The binder covers a mixed surface on the gamma subunit of sarcosine oxidase from Hyphomicrobiales. Greasy patches built from prolines, leucine, tryptophan and valines lie among charged side chains of both signs, and several stretches of backbone are open to hydrogen bonding. A good partner therefore has to bury hydrophobic side chains and also answer charges. The structures, contacts and rankings described here all come from a structure prediction model; no assay has tested any of them.

Target sequence: MAEELVATRAFPLAGAYGGSGLARLVVAGDATRLALRAGEEALGALSGALEIDLPRAPLSATMKDARYAFWLGPDEWLVINEYGDDLMSRVEGIDAPFSAVDVSHRNVAVMVDGPGAAAAINAACPQDLRLASFPVGKVVRTVLGKAEIVLFRKEENTFRVECWRSFAPYVFGLLDQGAKDTAY

Starting binder, 65 residues: RSELEDLFEEFKEYYQDTLERYKERVRDRKFFDDDADETEEMIKQFKRLYENYLKRFEAWIKENQ

Modelled complex:
């Protein structure tokens, strides 16, 4: 790939490409995203309305088609729908206490893919990303450099890095540097 | 002791183990001594994230007892 020779200085947008042959970076396309705070009494109704089980095990994720539900704390989930269909309207009218915030446009994601993906992320991330410690399906809120991220292992060599849009150039730059360093 | 308290303790152990393994990685690297200030700042950011998690988790347990 020769995209590094045509360096893009702009903010990462959907389809932006970077990294190295061992750790490829792609800014993920648009998605609907819902940040949830809920107690036990609301989880069944929310899971039904969103058509995906909200995981109850710590640091776990549920995947169904193009939907993801990440456990981010004892009362906190992030639901992502890559089809982009509205999620907020699905949960309106549920008669149980919860809160939902549409964060579709506040967040972006960078996909990191390749046999060097874990090493590229670890250049600036404290998590132990060996498969035994960070298996497929695990998700954590952690840091990349000075930025807070949500880190999810989708497949053995594929990670999703969620961050606030305002941090996206910083996060992408760190991942890009890590990917290029790994290629050495 | 509830299932929530057990999950909280497992969560605490996971973050503590993560931090300790990271400090070992930093110590074992031959090439990174000239980046010591940035490394300590990253450790500080991770500790801050962890402390915020602990506070939210503890508050949530108290509200749901």
């Amino acid at each position: 790939m020769a995209e590094e020779l045509v360096a893009t200085r702009a903010f990462p947008l959907a389809g932006a490409y970077g990294g190295s042959g061992l750790a490829r970076l792609v800014v993920a396309g648009d998605a609907t995203r819902l940040a949830l705070r809920a107690g036990e009494e609301a989880l069944g109704a929310l899971s039904g309305a969103l058509e995906i089980d909200l995981p109850r095990a710590p640091l776990s994720a549920t995947m169904k088609d193009a939907r993801y539900a990440f456990w981010l704390g004892p009362d906190e989930w992030l639901v992502i729908n890559e089809y982009g269909d509205d999620l907020m309207s699905r949960v309106e009218g549920i008669d149980a206490p919860f809160s939902a915030v549409d964060v579709s446009h506040r967040n972006v994601a960078v996909m990191v893919d390749g046999p060097g993906a874990a090493a590229a992320i670890n250049a600036a991330c404290p998590q132990d990303l060996r498969l035994a410690s960070f298996p497929v399906g695990k998700v954590v809120r952690t840091v990349l450099g000075k930025a807070e991220i949500v880190l999810f292992r989708k497949e053995e060599n594929t990670f999703r890095v969620e961050c606030w849009r305002s941090f996206a150039p910083y996060v992408f730059g760190l991942l890009d540097q890590g990917a290029k360093d790994t290629a050495y | 002791r509830s299932e929530l308290e057990d999950l909280f303790e497992e969560f605490k152990e996971y973050y503590q183990d993560t931090l300790e393994r990271y400090k070992e990685r930093v110590r074992d690297r031959k090439f990174f001594d000239d980046d010591a200030d940035e490394t300590e700042e990253m450790i500080k950011q991770f500790k801050r994230l962890y402390e915020n998690y602990l506070k939210r988790f503890e508050a949530w347990i108290k509200e749901n007892q």

The starting binder lays two helices across this surface. On helix 1, F11 packs on the target's L59 and W71, and Y14 sits over L59, K138 and V140 while hydrogen-bonding to Q127 and K138. Further along, Y15 hydrogen-bonds to the backbone of R141, and R21 forms a salt bridge with D128. On helix 2, F46 packs on P126 and V143, L49 on R141, T142 and E148, and F57 and W60 on the loop around P74. R56 pairs with the target's E76, though R37 and R141 bring like charge close by. This is the first current lead, and each design below changes whichever lead stands at that point.

## L7→N

Residue 7 is near the start of helix 1, where the leucine packs on the target's P58. The mutation replaces a greasy side chain with a small polar one. The design ranks better than the starting binder and becomes the current lead. N7 still packs on P58, and at the far end of the interface F57 now reaches W71 and W60 reaches G39. The local contact is kept, so the position seems to tolerate a polar side chain, but the contacts don't clearly explain the gain.

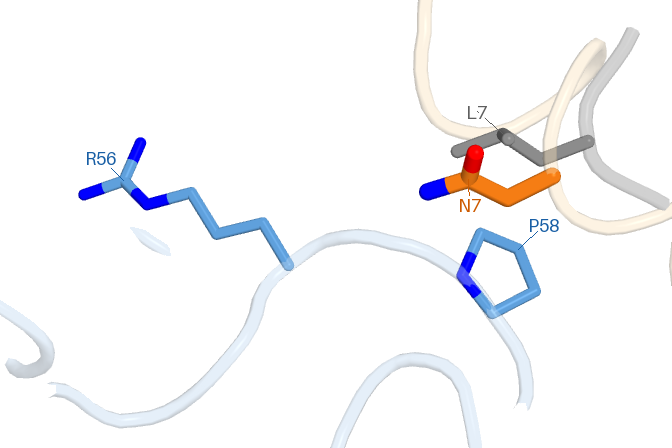
Close-up of L7→N beside the target's R56 and P58, with the old side chain gray, the new one orange and the target's residues blue. Only one of the repeated predictions is pictured each time, with dashes for its possible hydrogen bonds; the text follows the consensus of the predictions, so the two can differ.

## Y14→I

Y14 is central to helix 1. In the current lead it packs on L59, K138 and V140 and hydrogen-bonds to Q127. Isoleucine is also bulky and hydrophobic, but it has neither a ring nor a hydroxyl. Predicted binding is greatly reduced, and the current lead stays in place. The model no longer settles on a confident placement for the binder, so there are no new contacts to interpret. A likely factor is that isoleucine's side chain cannot hydrogen-bond to Q127.

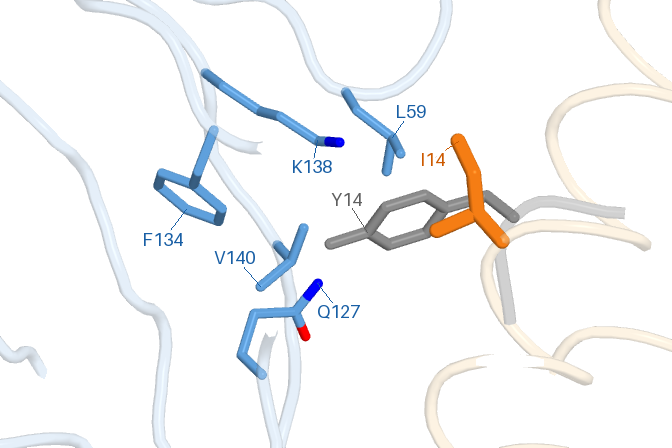
Close-up of Y14→I with the target's L59, Q127, F134, K138 and V140.

## Q45→N, N52→R and Y53→E

Three mutations fall on helix 2. Q45 packs on the target's K146, and N52 has no steady contact with the target. Y53 packs on L72 and R141 and hydrogen-bonds to the backbone of L72. The design comes out far ahead in the prediction, and all three mutations are carried forward in the new current lead.

N45 now hydrogen-bonds to the backbone of G145. R52 forms a salt bridge with E148, although R141 is a like charge nearby, and E53 forms one with R141, although E76 is close. Y14 loses its packing on V140. The probable reason for the gain is that the new charges meet opposite charges on the target, but the three mutations came together and their shares can't be separated.

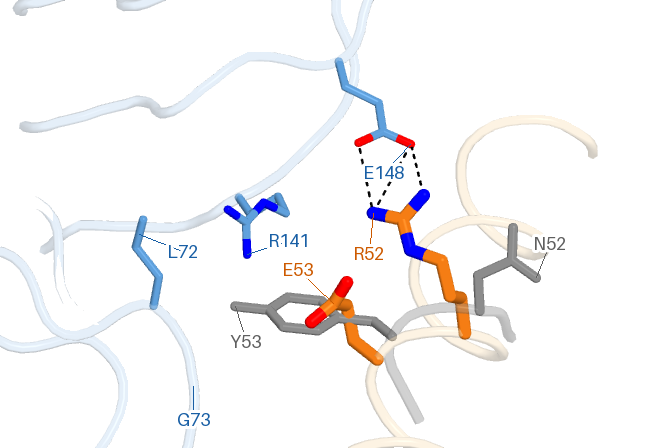
Close-up of Y53→E and N52→R with the target's L72, G73, R141 and E148.

## V26→I

V26 lies toward the end of helix 1 and has no steady contact with the target. Isoleucine adds a single carbon to the side chain. The prediction puts this design level with the current lead, which is kept. I26 makes no steady target contact either. Elsewhere, N45 loses its hydrogen bond to the backbone of G145 and L49 loses its packing on V143, yet the ranking hardly moves. Such a small change away from the target would be expected to matter little.

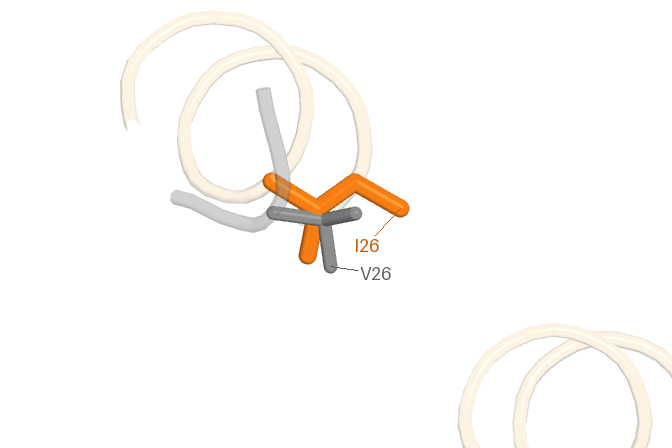
Close-up of V26→I, where no target residue is close enough to be drawn.

## Y50→P

Y50 is in the middle of helix 2 and makes no steady contact with the target. The mutation puts a proline there. The design ranks far worse, and the current lead is unchanged. Once again the model finds no placement it is confident in. The old side chain did little at the interface, so the damage probably comes from the helix itself: proline has no backbone NH to give and commonly disrupts a helix when placed inside one. The hydrophobic and charged contacts of helix 2 depend on that helix.

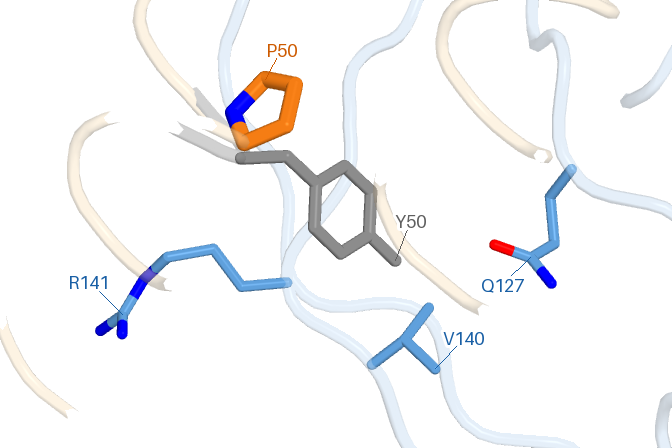
Close-up of Y50→P with the target's Q127, V140 and R141.

## T39→K, M42→I and L54→I

These three mutations are also on helix 2. T39 has no steady contact with the target, M42 packs on A124, C125 and P126, and L54 touches nothing on the target steadily. The design ranks better, and all three changes pass into the new current lead.

K39 now hydrogen-bonds to the backbone of A123. I42 keeps its packing on A124 and P126 but loses C125, while I54 still has no steady contact. R21 no longer packs on D128. The lysine's new hydrogen bond is a plausible source of the gain, but nothing here isolates it from the other two mutations.

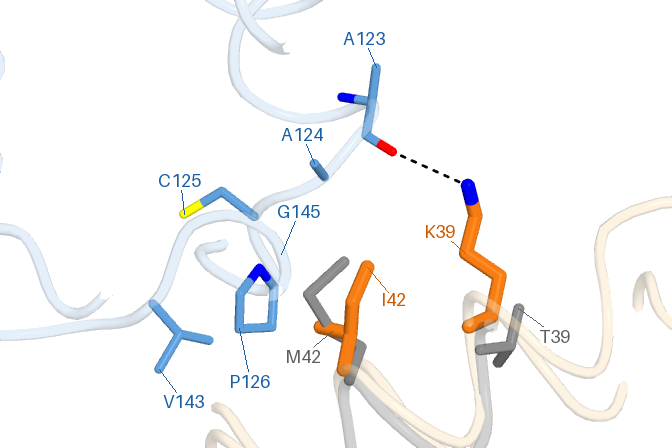
Close-up of M42→I and T39→K with the target's A123, A124, C125, P126, V143 and G145.

## F11→S

F11 packs on the target's L59 and W71 from helix 1. Serine is much smaller and polar. Predicted binding falls sharply, and the current lead holds. S11 makes only marginal contact with P58 and L59, and W71 is left without this partner. Contacts farther away go too: Y15 and K39 lose their hydrogen bonds to the backbones of R141 and A123, and L49 loses its packing on E148. The likeliest reason is the loss of a large aromatic side chain from a hydrophobic patch.

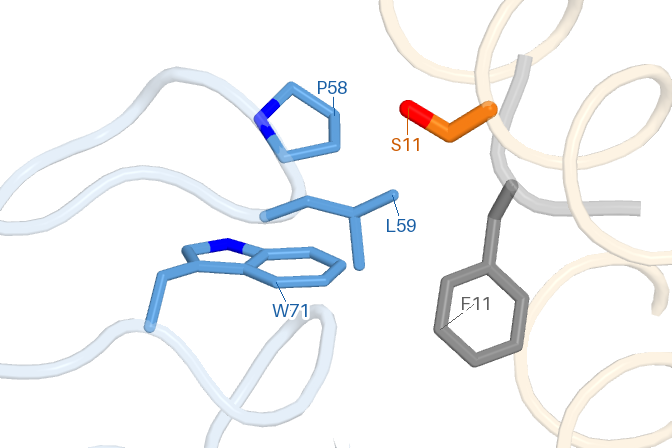
Close-up of F11→S with the target's P58, L59 and W71.

## E10→I, Y14→H and R56→Y

This design spans both helices. E10 packs on P58. Y14 packs on L59 and K138 and hydrogen-bonds to Q127. R56 pairs with E76 while sitting near the like charges of R37 and R141. Predicted binding is essentially unchanged, so none of the three mutations is adopted.

I10 still packs on P58. H14 packs on L59, K138 and V140 and hydrogen-bonds to Q127 and K138. Y56 gives up the salt bridge but hydrogen-bonds to R37 and D75 and packs on R37, P74 and D75. One reading is that the new contacts roughly replace the old ones, although offsetting effects among the three can't be excluded.

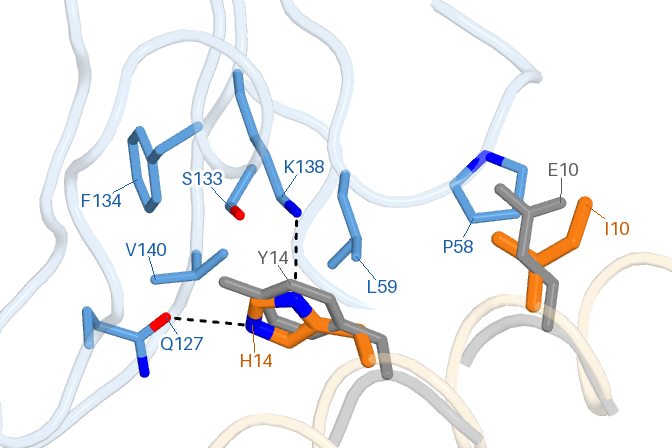
Close-up of Y14→H and E10→I with the target's P58, L59, Q127, S133, F134, K138 and V140.

## Y14→F, Y22→I and L49→R

Y14 again packs on L59 and K138 and hydrogen-bonds to Q127. Y22, farther along helix 1, packs on P126. L49, on helix 2, packs on R141, T142 and E148. The design falls far behind in the prediction, and the current lead remains.

The whole binder shifts on the target. F14 packs on L59, Q127 and V140 but has no hydrogen bond to Q127. I22 packs on P126 and V143. R49 forms a salt bridge with E148 but brings a like charge close to R141. F11 moves from L59 to G73 and P74, and Y15 loses its hydrogen bond to the backbone of R141. Loss of the hydroxyl at position 14 may contribute, but with three mutations and a shifted pose the cause stays open.

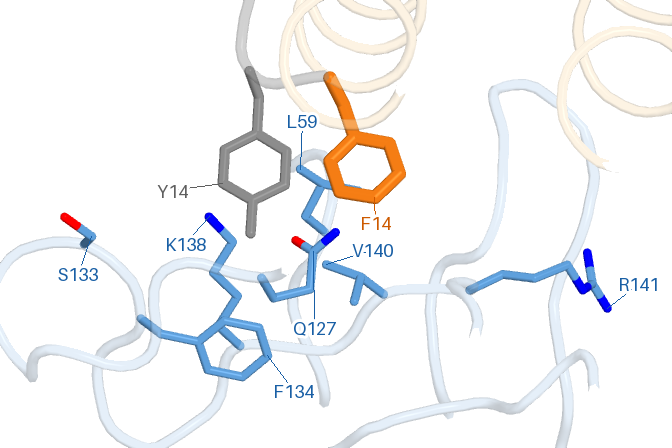
Close-up of Y14→F with the target's L59, Q127, S133, F134, K138, V140 and R141.

## Y14→H

Here the histidine is tried alone, in place of a tyrosine that packs on L59 and K138 and hydrogen-bonds to Q127. It ranks about level with the current lead and is not carried forward. H14 packs on L59 and V140 and hydrogen-bonds to both Q127 and K138, while E3 gains a salt bridge with the target's R56. Histidine is, like tyrosine, an aromatic ring that can hydrogen-bond, which probably explains why the swap is tolerated.

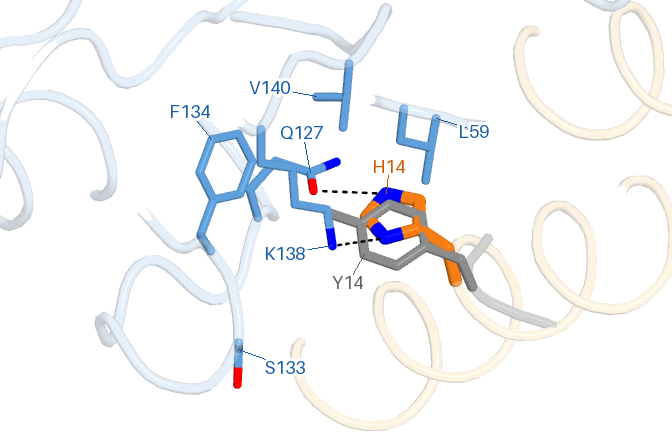
Close-up of Y14→H with the target's L59, Q127, S133, F134, K138 and V140.

## Y14→H, R48→E and R56→Y

The histidine returns with two changes on helix 2. Y14 and R56 have the roles already described, and R48 makes no steady contact with the target. No real change in binding is predicted, and the current lead stands. H14 packs on L59, K138 and V140 and hydrogen-bonds to Q127 and K138. Y56 hydrogen-bonds to R37 and D75 and packs on R37, P74 and D75. E48 still touches nothing steadily, so even a reversal of charge there goes with little predicted effect in this combination.

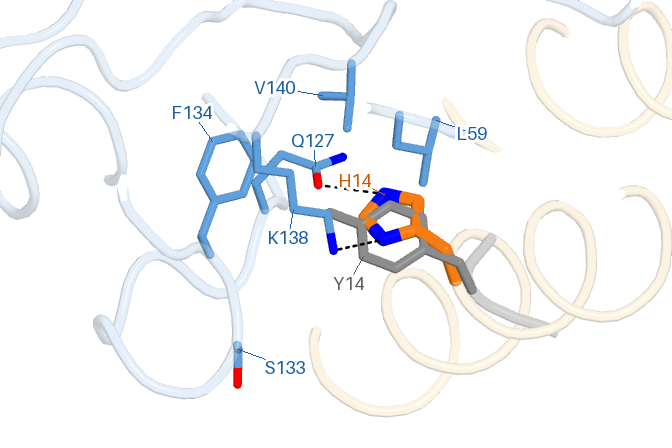
Close-up of Y14→H, in the design that also carries R48→E and R56→Y, with the target's L59, Q127, S133, F134, K138 and V140.

## R56→Y

This design isolates the binder's position 56, near the end of helix 2, where the arginine pairs with E76 but faces like charge from R37 and R141. The result is a near tie, and the arginine is retained. Y56 hydrogen-bonds to R37 and D75 and packs on both. The tyrosine loses a salt bridge but also escapes the like charges, which may be why the two side chains come out even.

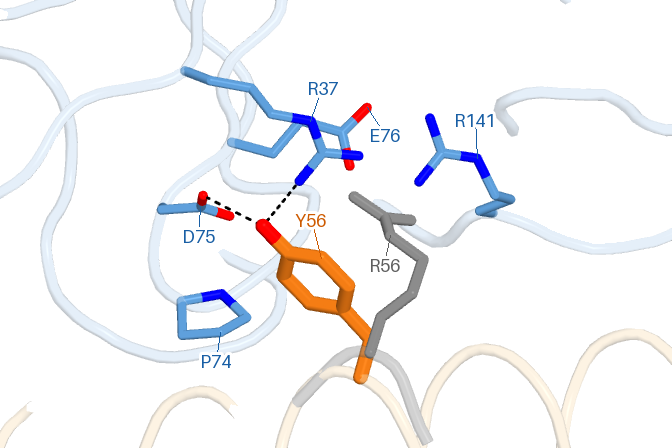
Close-up of R56→Y with the target's R37, P74, D75, E76 and R141.

## F11→V, Y15→F and Y22→L

All three mutations are on helix 1. F11 packs on L59 and W71. Y15 packs on V140 and hydrogen-bonds to the backbone of R141. Y22 packs on P126. The design is expected to hurt binding badly, and the current lead is kept.

V11 still touches P58, L59 and W71, F15 still packs on V140, and L22 still packs on P126. What disappears is the hydrogen bond from Y15 to the backbone of R141, since phenylalanine has no hydroxyl. That loss and the smaller side chain at position 11 are both reasonable suspects, but the design doesn't separate them.

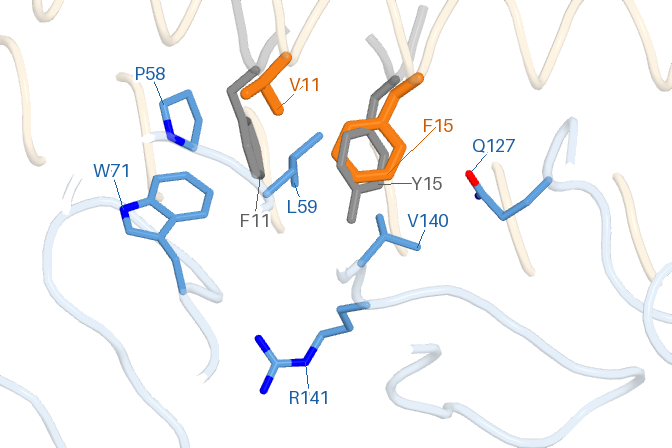
Close-up of F11→V and Y15→F with the target's P58, L59, W71, Q127, V140 and R141.

## E10→I

Now the change at position 10 is tried alone. E10 packs on the target's P58 from helix 1, and isoleucine replaces its charge with a hydrophobic side chain. The ranking barely differs, so the glutamate stays. I10 packs on P58 as well. Contact with this proline apparently doesn't depend on a charge at position 10.

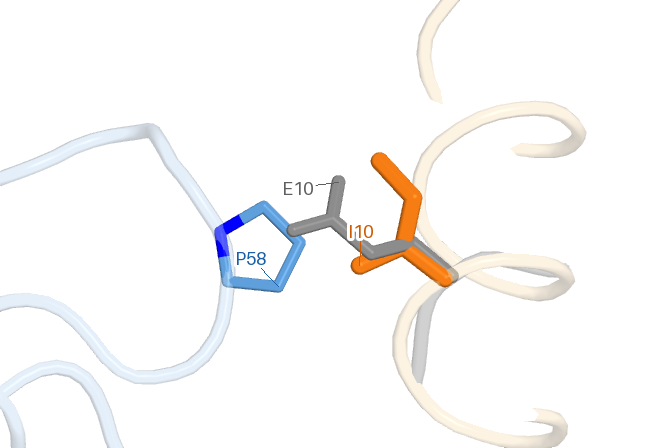
Close-up of E10→I with the target's P58.

## L4→K

L4 is close to the start of helix 1 and makes only slight contact with the target's P74. Lysine brings a long, positively charged side chain. The design ranks worse, and the current lead stays as it is. K4 comes only marginally near the target's E40. Elsewhere, Y22 gains hydrogen bonds to T142 and the backbone of V143, but R25 and K39 lose theirs to the backbones of P126 and A123. Opposite charges at K4 and E40 would not be expected to hurt, so the local contacts leave the result unexplained.

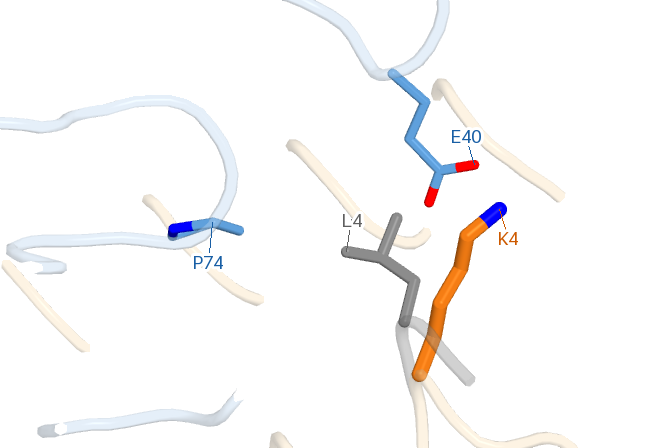
Close-up of L4→K with the target's E40 and P74.

## The best design

The best design overall is the one that adds T39→K, M42→I and L54→I to the earlier L7→N, Q45→N, N52→R and Y53→E. It ranks far better than the starting binder, and the model is confident in its predicted interface.

Final binder sequence: RSELEDNFEEFKEYYQDTLERYKERVRDRKFFDDDADEKEEIIKNFKRLYEREIKRFEAWIKENQ

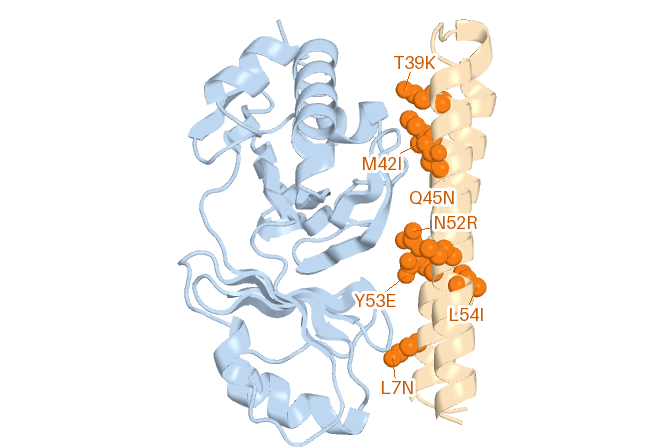
The whole final complex, with the target in pale blue, the binder in pale orange and the side chains that differ from the start as orange spheres.

## What this target wants from a binder

The predictions favor a large aromatic side chain at position 11, against the target's L59 and W71. Serine alone does great harm there, and valine appears only in a design that fails alongside two other mutations. Position 14 favors a ring that can also hydrogen-bond to Q127: tyrosine and histidine rank alike, while isoleucine is far worse. Phenylalanine does poorly there too, but only in company. Tyrosine at 15, with its hydrogen bond to the backbone of R141, looks worth keeping, though its loss was never tested alone.

On helix 2, the favored pattern is charge matched to charge: arginine at 52 facing E148 and glutamate at 53 facing R141. Asparagine at 45 and lysine at 39 offer hydrogen bonds to the target's backbone. These changes arrived in groups, so their individual worth is uncertain. Leucine at 49 seems the safer choice, since arginine there belongs to a design that ranks far worse, again with other changes.

Some positions are forgiving. Position 10 accepts glutamate or isoleucine against P58, and position 56 accepts arginine or tyrosine. Asparagine is preferred to leucine at 7, while leucine is preferred to lysine at 4, both for reasons the contacts don't settle.

The clearest things to avoid are proline within helix 2, a small polar side chain at 11, and a side chain at 14 that can't hydrogen-bond. Position 50 adds a broader lesson: a residue that never steadily touches the target can still matter greatly if changing it breaks the helix that holds the others in place.